Stepwise editing of a nanobody against a DUF3237 domain-containing protein

The target was a bacterial DUF3237 domain-containing protein.

Target sequence: MSESTRIRVTLRWVQILDNKEPFFKERGEFFFRARVRGDGAPQETRIPEEGTFEISDHPAWNKVTFDRVIFEGPVKDTLEIQIEGEEVDRTSANDALELYKRTFTGDPSAWLGEHSPHDEDEDPENLKDWRVCYRIERA

Starting nanobody, numbered sequentially along the chain: QVQLQESGGGLVEAGGSLRLSCLGSGLGFSSLPYGWFRQAPGKEREFVASIYKDPDITNYADSVKGRFTISRDNAKNTVYLQMSSLKPEDTAVYYCAGLTRRNDVVWGQGTQVTVSS

Here is the predicted structure of the unmutated complex.
């Protein structure tokens, strides 16, 4: 019998590896959306709540830490995390970063901790143009 | 073009604290990201900390996380590095850096920090 466990998912930081810019637009303007589903309806979050973050792909500046809660609620044996990023171009269509999607199954206690795809051994779905880091903890 | 000058380096005992300052001049100081780097003898320059226009958006090298704090005061055109719990391996020349709108790095001249055991 699957018991309901309450967890919190916090999106810690993102790292931009390719800002999708031609050479004359050196920093991109980004926003992110998270969609997280535990036991019930998905919870959706826009980051920042309004506007964009101006982010460089220069290695010393390409990580943005904002520690935003993107889910808090019950889970049973499945947790679905989907994180999207878009670079805004006011004169043309937005450029999308590669979709991050991960489904956890089984015992929620095994999912707890920090999930960081910058280490290839920790996330087989490493993305080409960005990284995300989030933490799963009991709420 | 932004120009940067560091100050506040010196000799300090292990476990001690030191605050570095980086005075910027030029238009647009408050809109740029900044950072601190360091270079020990015989080693390549390494990242220490960075800060964006929003001063709450910061990042740190693992080796200094929890011990160093980067901050900025746009009214004074100054970026700071507060260093605590200093270790001999923190001995280096510390450089302030700014990231131009063209993604080029502007460097200061550097300030020496020496941590004695």
């Amino acid at each position: 019998m699957s018991e309901s466990t309450r967890i919190r998912v916090t999106l810690r930081w993102v790292q931009i590896l390719d800002n999708k810019e031609p050479f004359f637009k050196e920093r991109g303007e980004f926003f992110f959306r998270a969609r997280v589903r535990g036991d019930g309806a998905p919870q959706e979050t826009r980051i920042p709540e309004e506007g964009t973050f101006e982010i460089s792909d220069h290695p010393a500046w390409n990580k943005v830490t904002f520690d935003r809660v993107i889910f808090e609620g019950p889970v049973k044996d499945t947790l679905e995390i989907q994180i999207e990023g878009e670079e805004v171009d006011r004169t043309s269509a937005n450029d999308a970063l590669e979709l991050y999607k991960r489904t956890f199954t089984g015992d929620p206690s095994a999912w707890l901790g920090e999930h960081s795809p910058h280490d290839e051994d920790e996330d087989p779905e490493n993305l080409k143009d960005w990284r995300v880091c989030y933490r799963i903890e009991r709420a | 073009q932004v120009q940067l000058q560091e100050s506040g380096g010196g000799l300090v005992e292990a476990g001690g604290s030191l605050r570095l300052s980086c005075l910027g001049s030029g238009l647009g100081f408050s809109s740029l990201p900044y950072g601190w780097f360091r270079q020990a003898p015989g080693k390549e320059r390494e990242f220490v900390a960075s800060i964006y226009k929003d001063p709450d958006i910061t990042n740190y090298a693992d080796s200094v996380k929890g011990r160093f704090t980067i901050s900025r005061d746009n009214a004074k055109n100054t970026v700071y590095l507060q260093m605590s719990s200093l270790k001999p391996e923190d001995t280096a020349v510390y450089y302030c850096a700014g990231l131009t709108r063209r993604n080029d790095v502007v460097w200061g001249q550097g300030t020496q920090v020496t941590v004695s055991s």

All structures and outcomes described here were computed predictions, not measurements.

The first step, Ser31Asp in the nanobody's CDR1, left the ranking about the same, and the starting design remained the template, the best design so far. Both serine and aspartate only grazed target Arg27, so the added negative charge gained no salt bridge.

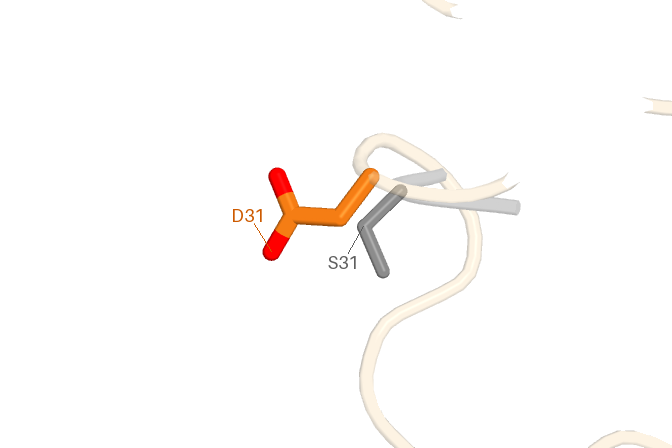
Ser31Asp, with no target residue near enough to draw; close-ups show old side chains in gray, new ones in orange and target residues in blue. Each close-up shows one of several predicted models, with close polar atoms joined by dashes; the text follows the consensus of the predictions, so the two can differ.

The second step combined Ser50Arg and Ile57Met in CDR2 and ranked far worse. In the template, Ser50 hydrogen-bonded to the backbone of target Ala60 and lay against target Trp61, while Ile57 rested on target Phe53 and Val64. The variant could not be placed reliably. Longer, flexible side chains may have disturbed this fit, but neither could be blamed individually.

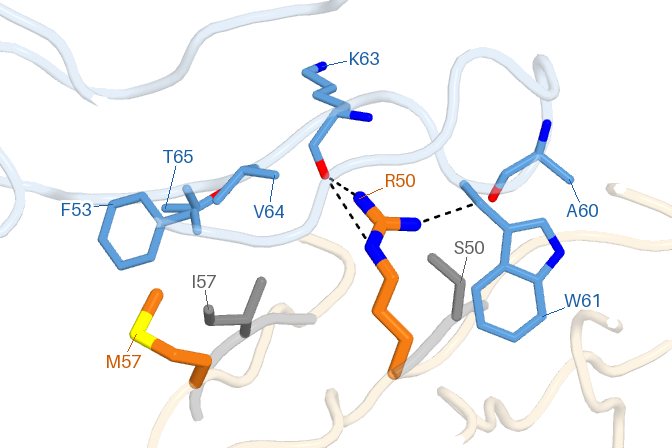
Ser50Arg and Ile57Met with target Phe53, Ala60, Trp61 and Val64.

Next, Asn59Glu in CDR2 with Leu99Phe and Asn103Tyr in CDR3 was predicted to destabilize the complex severely, leaving no dependable binding geometry. Asn59 had touched target Lys63, and Leu99 target His58 and Trp61. Asn103 had hydrogen-bonded to the target's Ser56, Asp57 and Glu26 backbone, a network that a bulky tyrosine would probably struggle to reproduce.

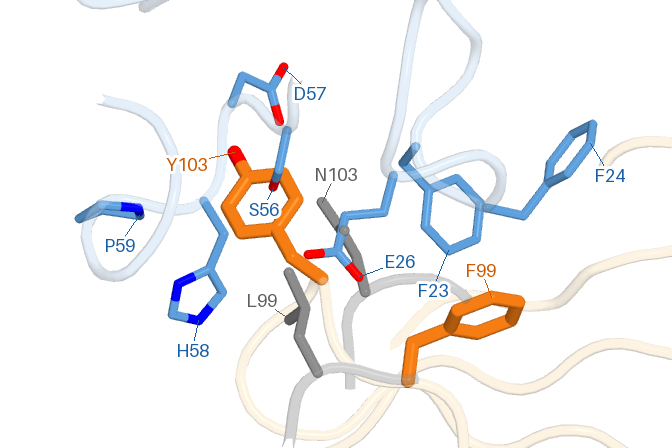
Asn103Tyr and Leu99Phe with target Glu26, Ser56, Asp57 and His58.

The fourth step paired Ser31Asp with Ile57Leu, ranked better and supplied the new template. Leu57 kept the contact with target Phe53 and exchanged target Val64 for Phe66, while binder Tyr52 gained contact with target Glu54. Because Ser31Asp alone had been neutral, leucine was the likely source of the gain, its different branching perhaps suiting this hydrophobic patch.

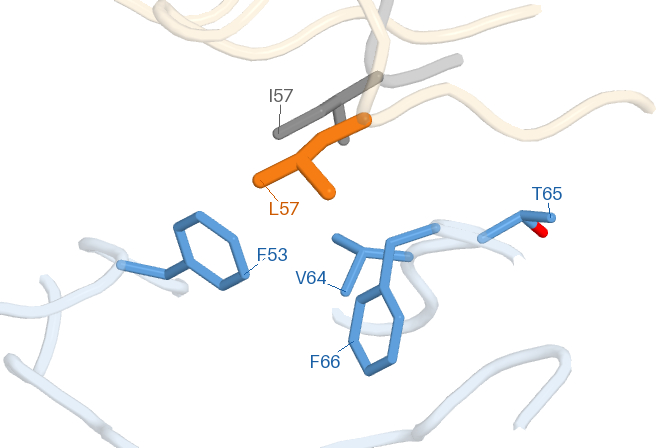
Ile57Leu with target Phe53, Val64, Thr65 and Phe66.

Pro33Leu, Tyr34Val and Ser50Ile together ranked worse than this template. Leu33 added target Trp61 to proline's contact with target Arg27, and Ile50 stayed against Trp61, but Val34 lost the backbone hydrogen bond to it. Binder Tyr52 and Phe37 also lost their packing against target Trp61 and Ala60, respectively. These losses apparently outweighed gains that included a salt bridge from binder Lys53 to target Glu54, and that lysine also approached the target's like-charged Arg27.

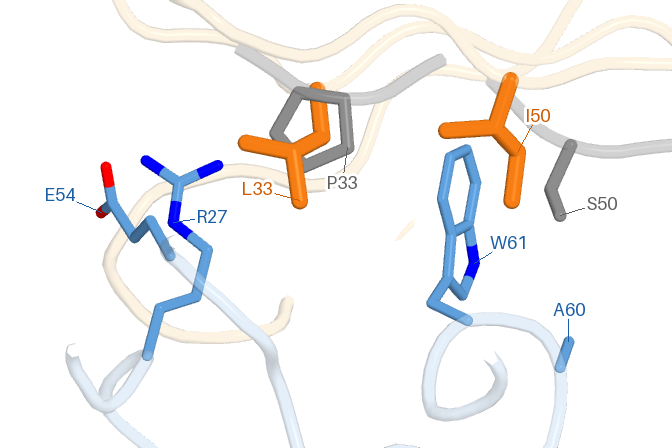
Pro33Leu and Ser50Ile with target Arg27, Glu54, Ala60 and Trp61.

The sixth step introduced Ser50Gly, Tyr52Asn and Leu57Met, and the ranking fell sharply. No trustworthy arrangement of the complex emerged. Tyr52 had lain against target Glu54, Ile55, Trp61 and Val64, a surface that a small amide could hardly cover. Loss of the ring was a plausible cause, although the accompanying edits also altered contacting residues.

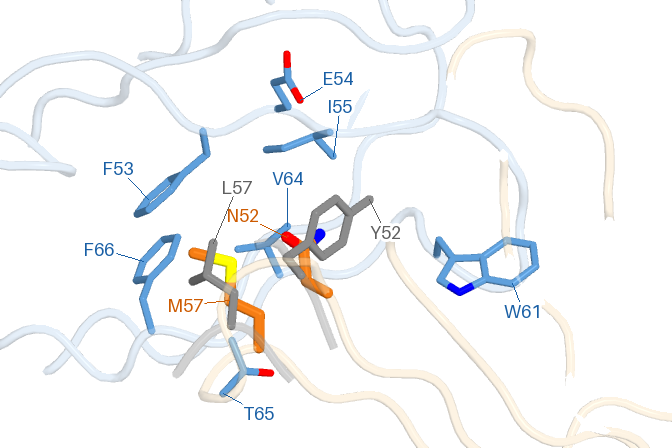
Tyr52Asn and Leu57Met with target Phe53, Ile55, Trp61, Val64 and Phe66.

Gly35Ser, made alone in CDR1, was predicted to destabilize the complex. Serine pressed against target Trp61, which glycine had only brushed, but the binder's framework residue Phe37 lost its contact with that ring, and binder Asn103 its hydrogen bond to target Asp57. Glycine probably left room that the tryptophan needed.

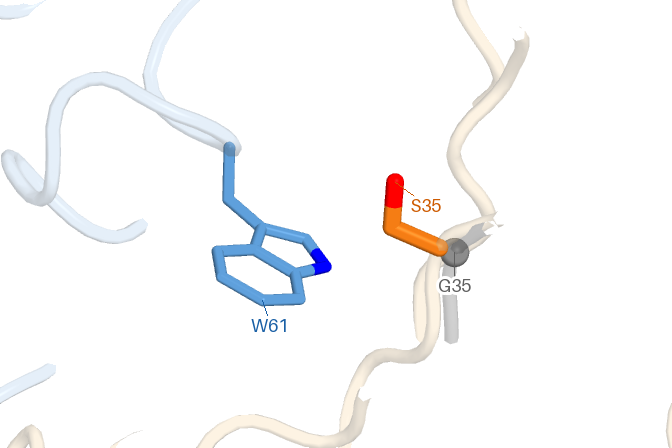
Gly35Ser with target Trp61.

The eighth step, Pro33Ser, ranked worse. Proline had packed against target Arg27, whereas serine scarcely reached it. The binder's backbone hydrogen bond to Arg27 was lost at Thr100, although another appeared at Asp31, and binder Leu57 parted from target Phe66. The rigid, nonpolar proline ring may have helped hold the arginine in place for CDR3.

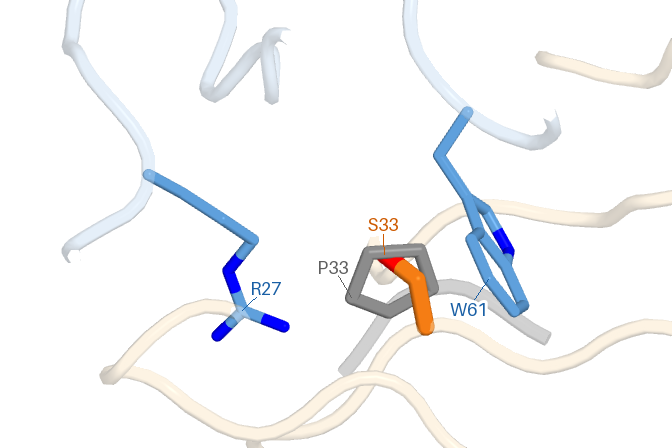
Pro33Ser with target Arg27 and Trp61.

With Ile51Met and Leu99Ser, the design ranked worse and its position on the target was uncertain. Ile51 had been marginal to the interface, while Leu99 had contacted target His58 and Trp61 and hydrogen-bonded through its backbone to target Arg27. Removal of leucine's hydrophobic surface offered the more direct explanation, though the edits were not tested separately.

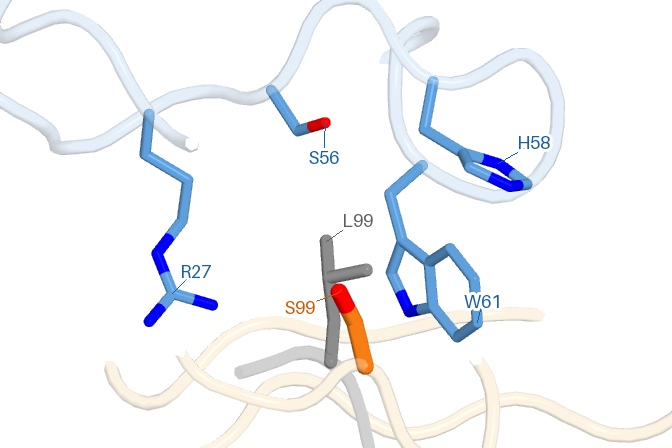
Leu99Ser with target Arg27, Ser56, His58 and Trp61.

The tenth step, Ser50Arg with Ile51Leu, was predicted to destabilize the complex. Arg50 retained serine's contact with target Trp61 and added hydrogen bonds to the target backbone at Ala60 and Lys63, while Leu51 remained peripheral. Binder Asn59 gained contacts with target Val64 and Thr65, but binder Leu99 lost its backbone bond to target Arg27. With so much gained, the contacts did not readily explain the result.

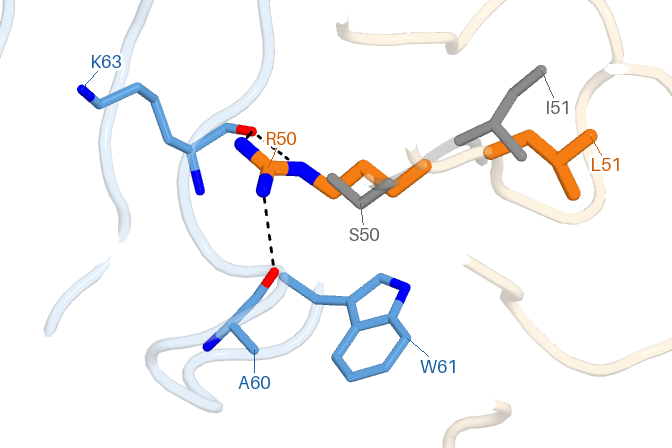
Ser50Arg and Ile51Leu with target Ala60, Trp61 and Lys63.

Tyr52Phe was predicted to stabilize the complex and was carried into the template. Without the hydroxyl, the residue lost its hydrogen bonds to the target backbone at Ser56 and Trp61. It also left target Glu54 and Ile55 but stayed against Trp61 and Val64. Nearby, binder Ser50 and Asn59 gained hydrogen bonds to the target backbone at Ala60 and Lys63, respectively. Burying a hydroxyl means stripping away its water, and here its bonds may not have repaid that cost.

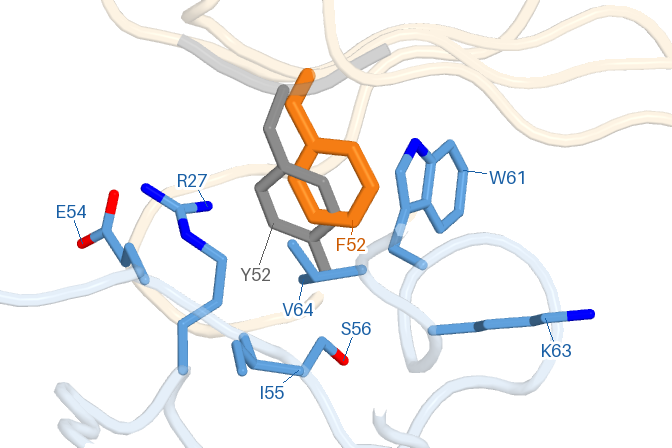
Tyr52Phe with target Glu54, Ile55, Ser56, Trp61 and Val64.

The twelfth step, Asp54Asn in CDR2, made no appreciable difference and was not retained. Neither side chain held a consistent contact with the target, which may explain why removing the charge mattered little.

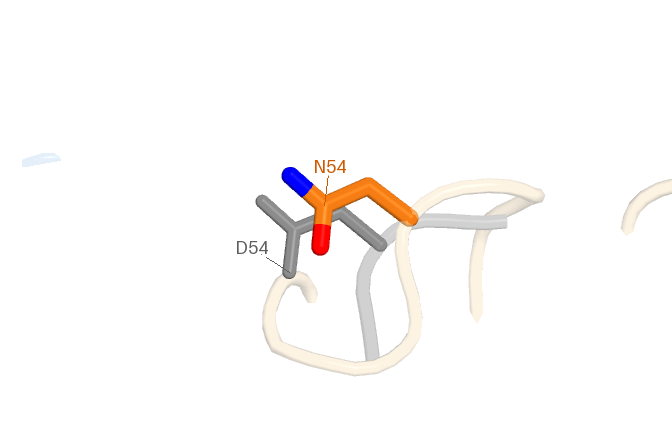
Asp54Asn, with no target residue near enough to draw.

Gly28Thr in CDR1 and Asp104Glu in CDR3 together ranked about level with the template, which was kept. Neither position engaged the target steadily before or after editing.

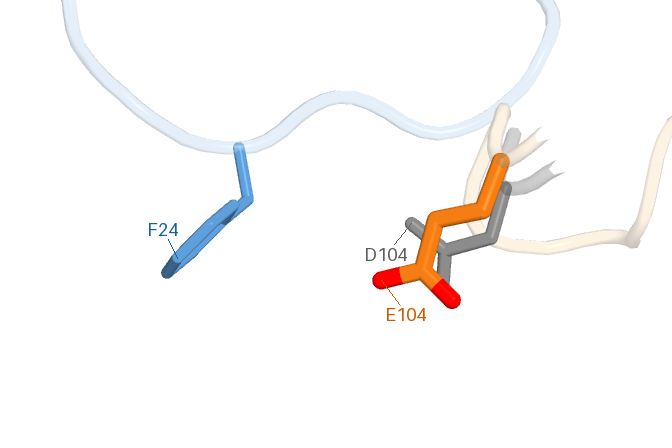
Asp104Glu with target Phe24.

The fourteenth step combined Pro33Ala, Leu99Ile and Asn103Val and ranked far worse, yielding no reliable model of the complex. In the template, Pro33 and Leu99 both lay against target Arg27 and Trp61, while Asn103 hydrogen-bonded to the target's Ser56 and Lys25 backbone. Valine cannot form side-chain hydrogen bonds, and the other edits reshaped packing residues, so any of them could have contributed.

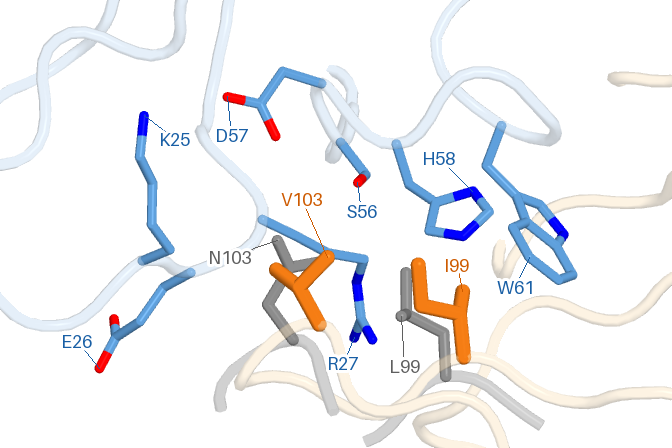
Asn103Val and Leu99Ile with target Lys25, Glu26, Arg27, Ser56 and Trp61.

Ile51Trp alone was predicted to destabilize the complex greatly, and the nanobody could no longer be placed with confidence. Isoleucine had only skimmed target Trp61, so its direct contacts did not account for the effect. This position usually faces the nanobody core, where a tryptophan might have displaced neighbouring Ser50 and Phe52.

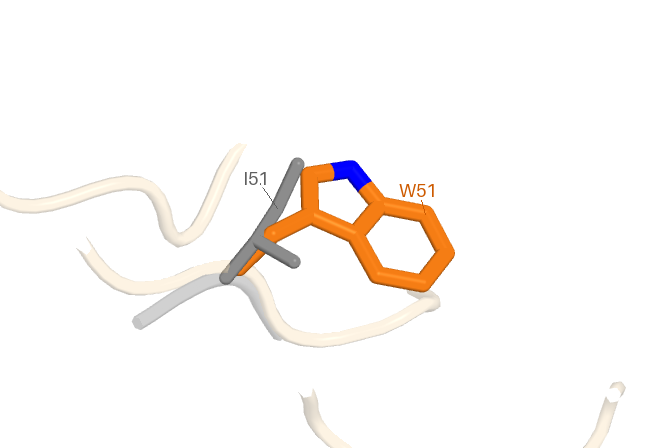
Ile51Trp, with no target residue near enough to draw.

The sixteenth step combined Leu32Trp, Asp54Asn and Asp104Glu, ranked better and became the template. Trp32, like leucine, only grazed target Arg27, and the other edited residues still had no lasting target contact. Elsewhere, binder Arg101 gained a salt bridge to target Glu26, and binder Asn103 a hydrogen bond to that residue's backbone. The earlier neutral results involving Asp54Asn and Asp104Glu suggested an indirect effect of Trp32 on CDR3, but it was never tested alone, and a joint effect remained possible.

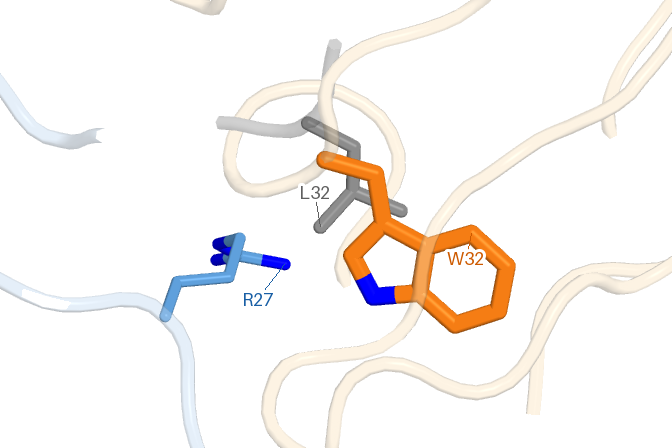
Leu32Trp with target Arg27.

This design was the best overall. It carried Ser31Asp, Leu32Trp, Tyr52Phe, Asp54Asn, Ile57Leu and Asp104Glu, ranked far better than the start and had a confidently predicted interface.

Final sequence: QVQLQESGGGLVEAGGSLRLSCLGSGLGFSDWPYGWFRQAPGKEREFVASIFKNPDLTNYADSVKGRFTISRDNAKNTVYLQMSSLKPEDTAVYYCAGLTRRNEVVWGQGTQVTVSS

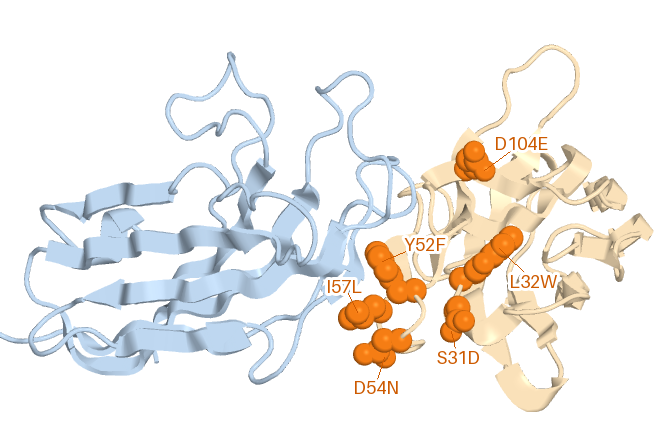
The final complex, with the target in pale blue, the binder in pale orange and side chains that differ from the start as orange spheres.

Overall, the predictions favored a binder that surrounded the target's loop residue Trp61 with mostly nonpolar side chains, here Pro33, Phe37, Phe52 and Leu99, while keeping glycine at 35 and serine at 50. Phenylalanine was preferred to tyrosine at 52, and leucine suited position 57, opposite the target's strand residues Phe53 and Val64. At target Glu26 and Arg27, the favored design relied largely on polar contacts from CDR3: backbone hydrogen bonds from residues 99 to 101, a positive charge at 101 and a compact amide at 103, which also reached target Ser56.

The predictions disfavored serine at binder positions 33 and 35 and tryptophan at 51. Every design that replaced Ser50, Leu99 or Asn103 also ranked worse, although those edits always came with others. Additional contacts did not guarantee a better ranking, and the edits favored at the main contact positions were conservative changes to residues already packed against the target.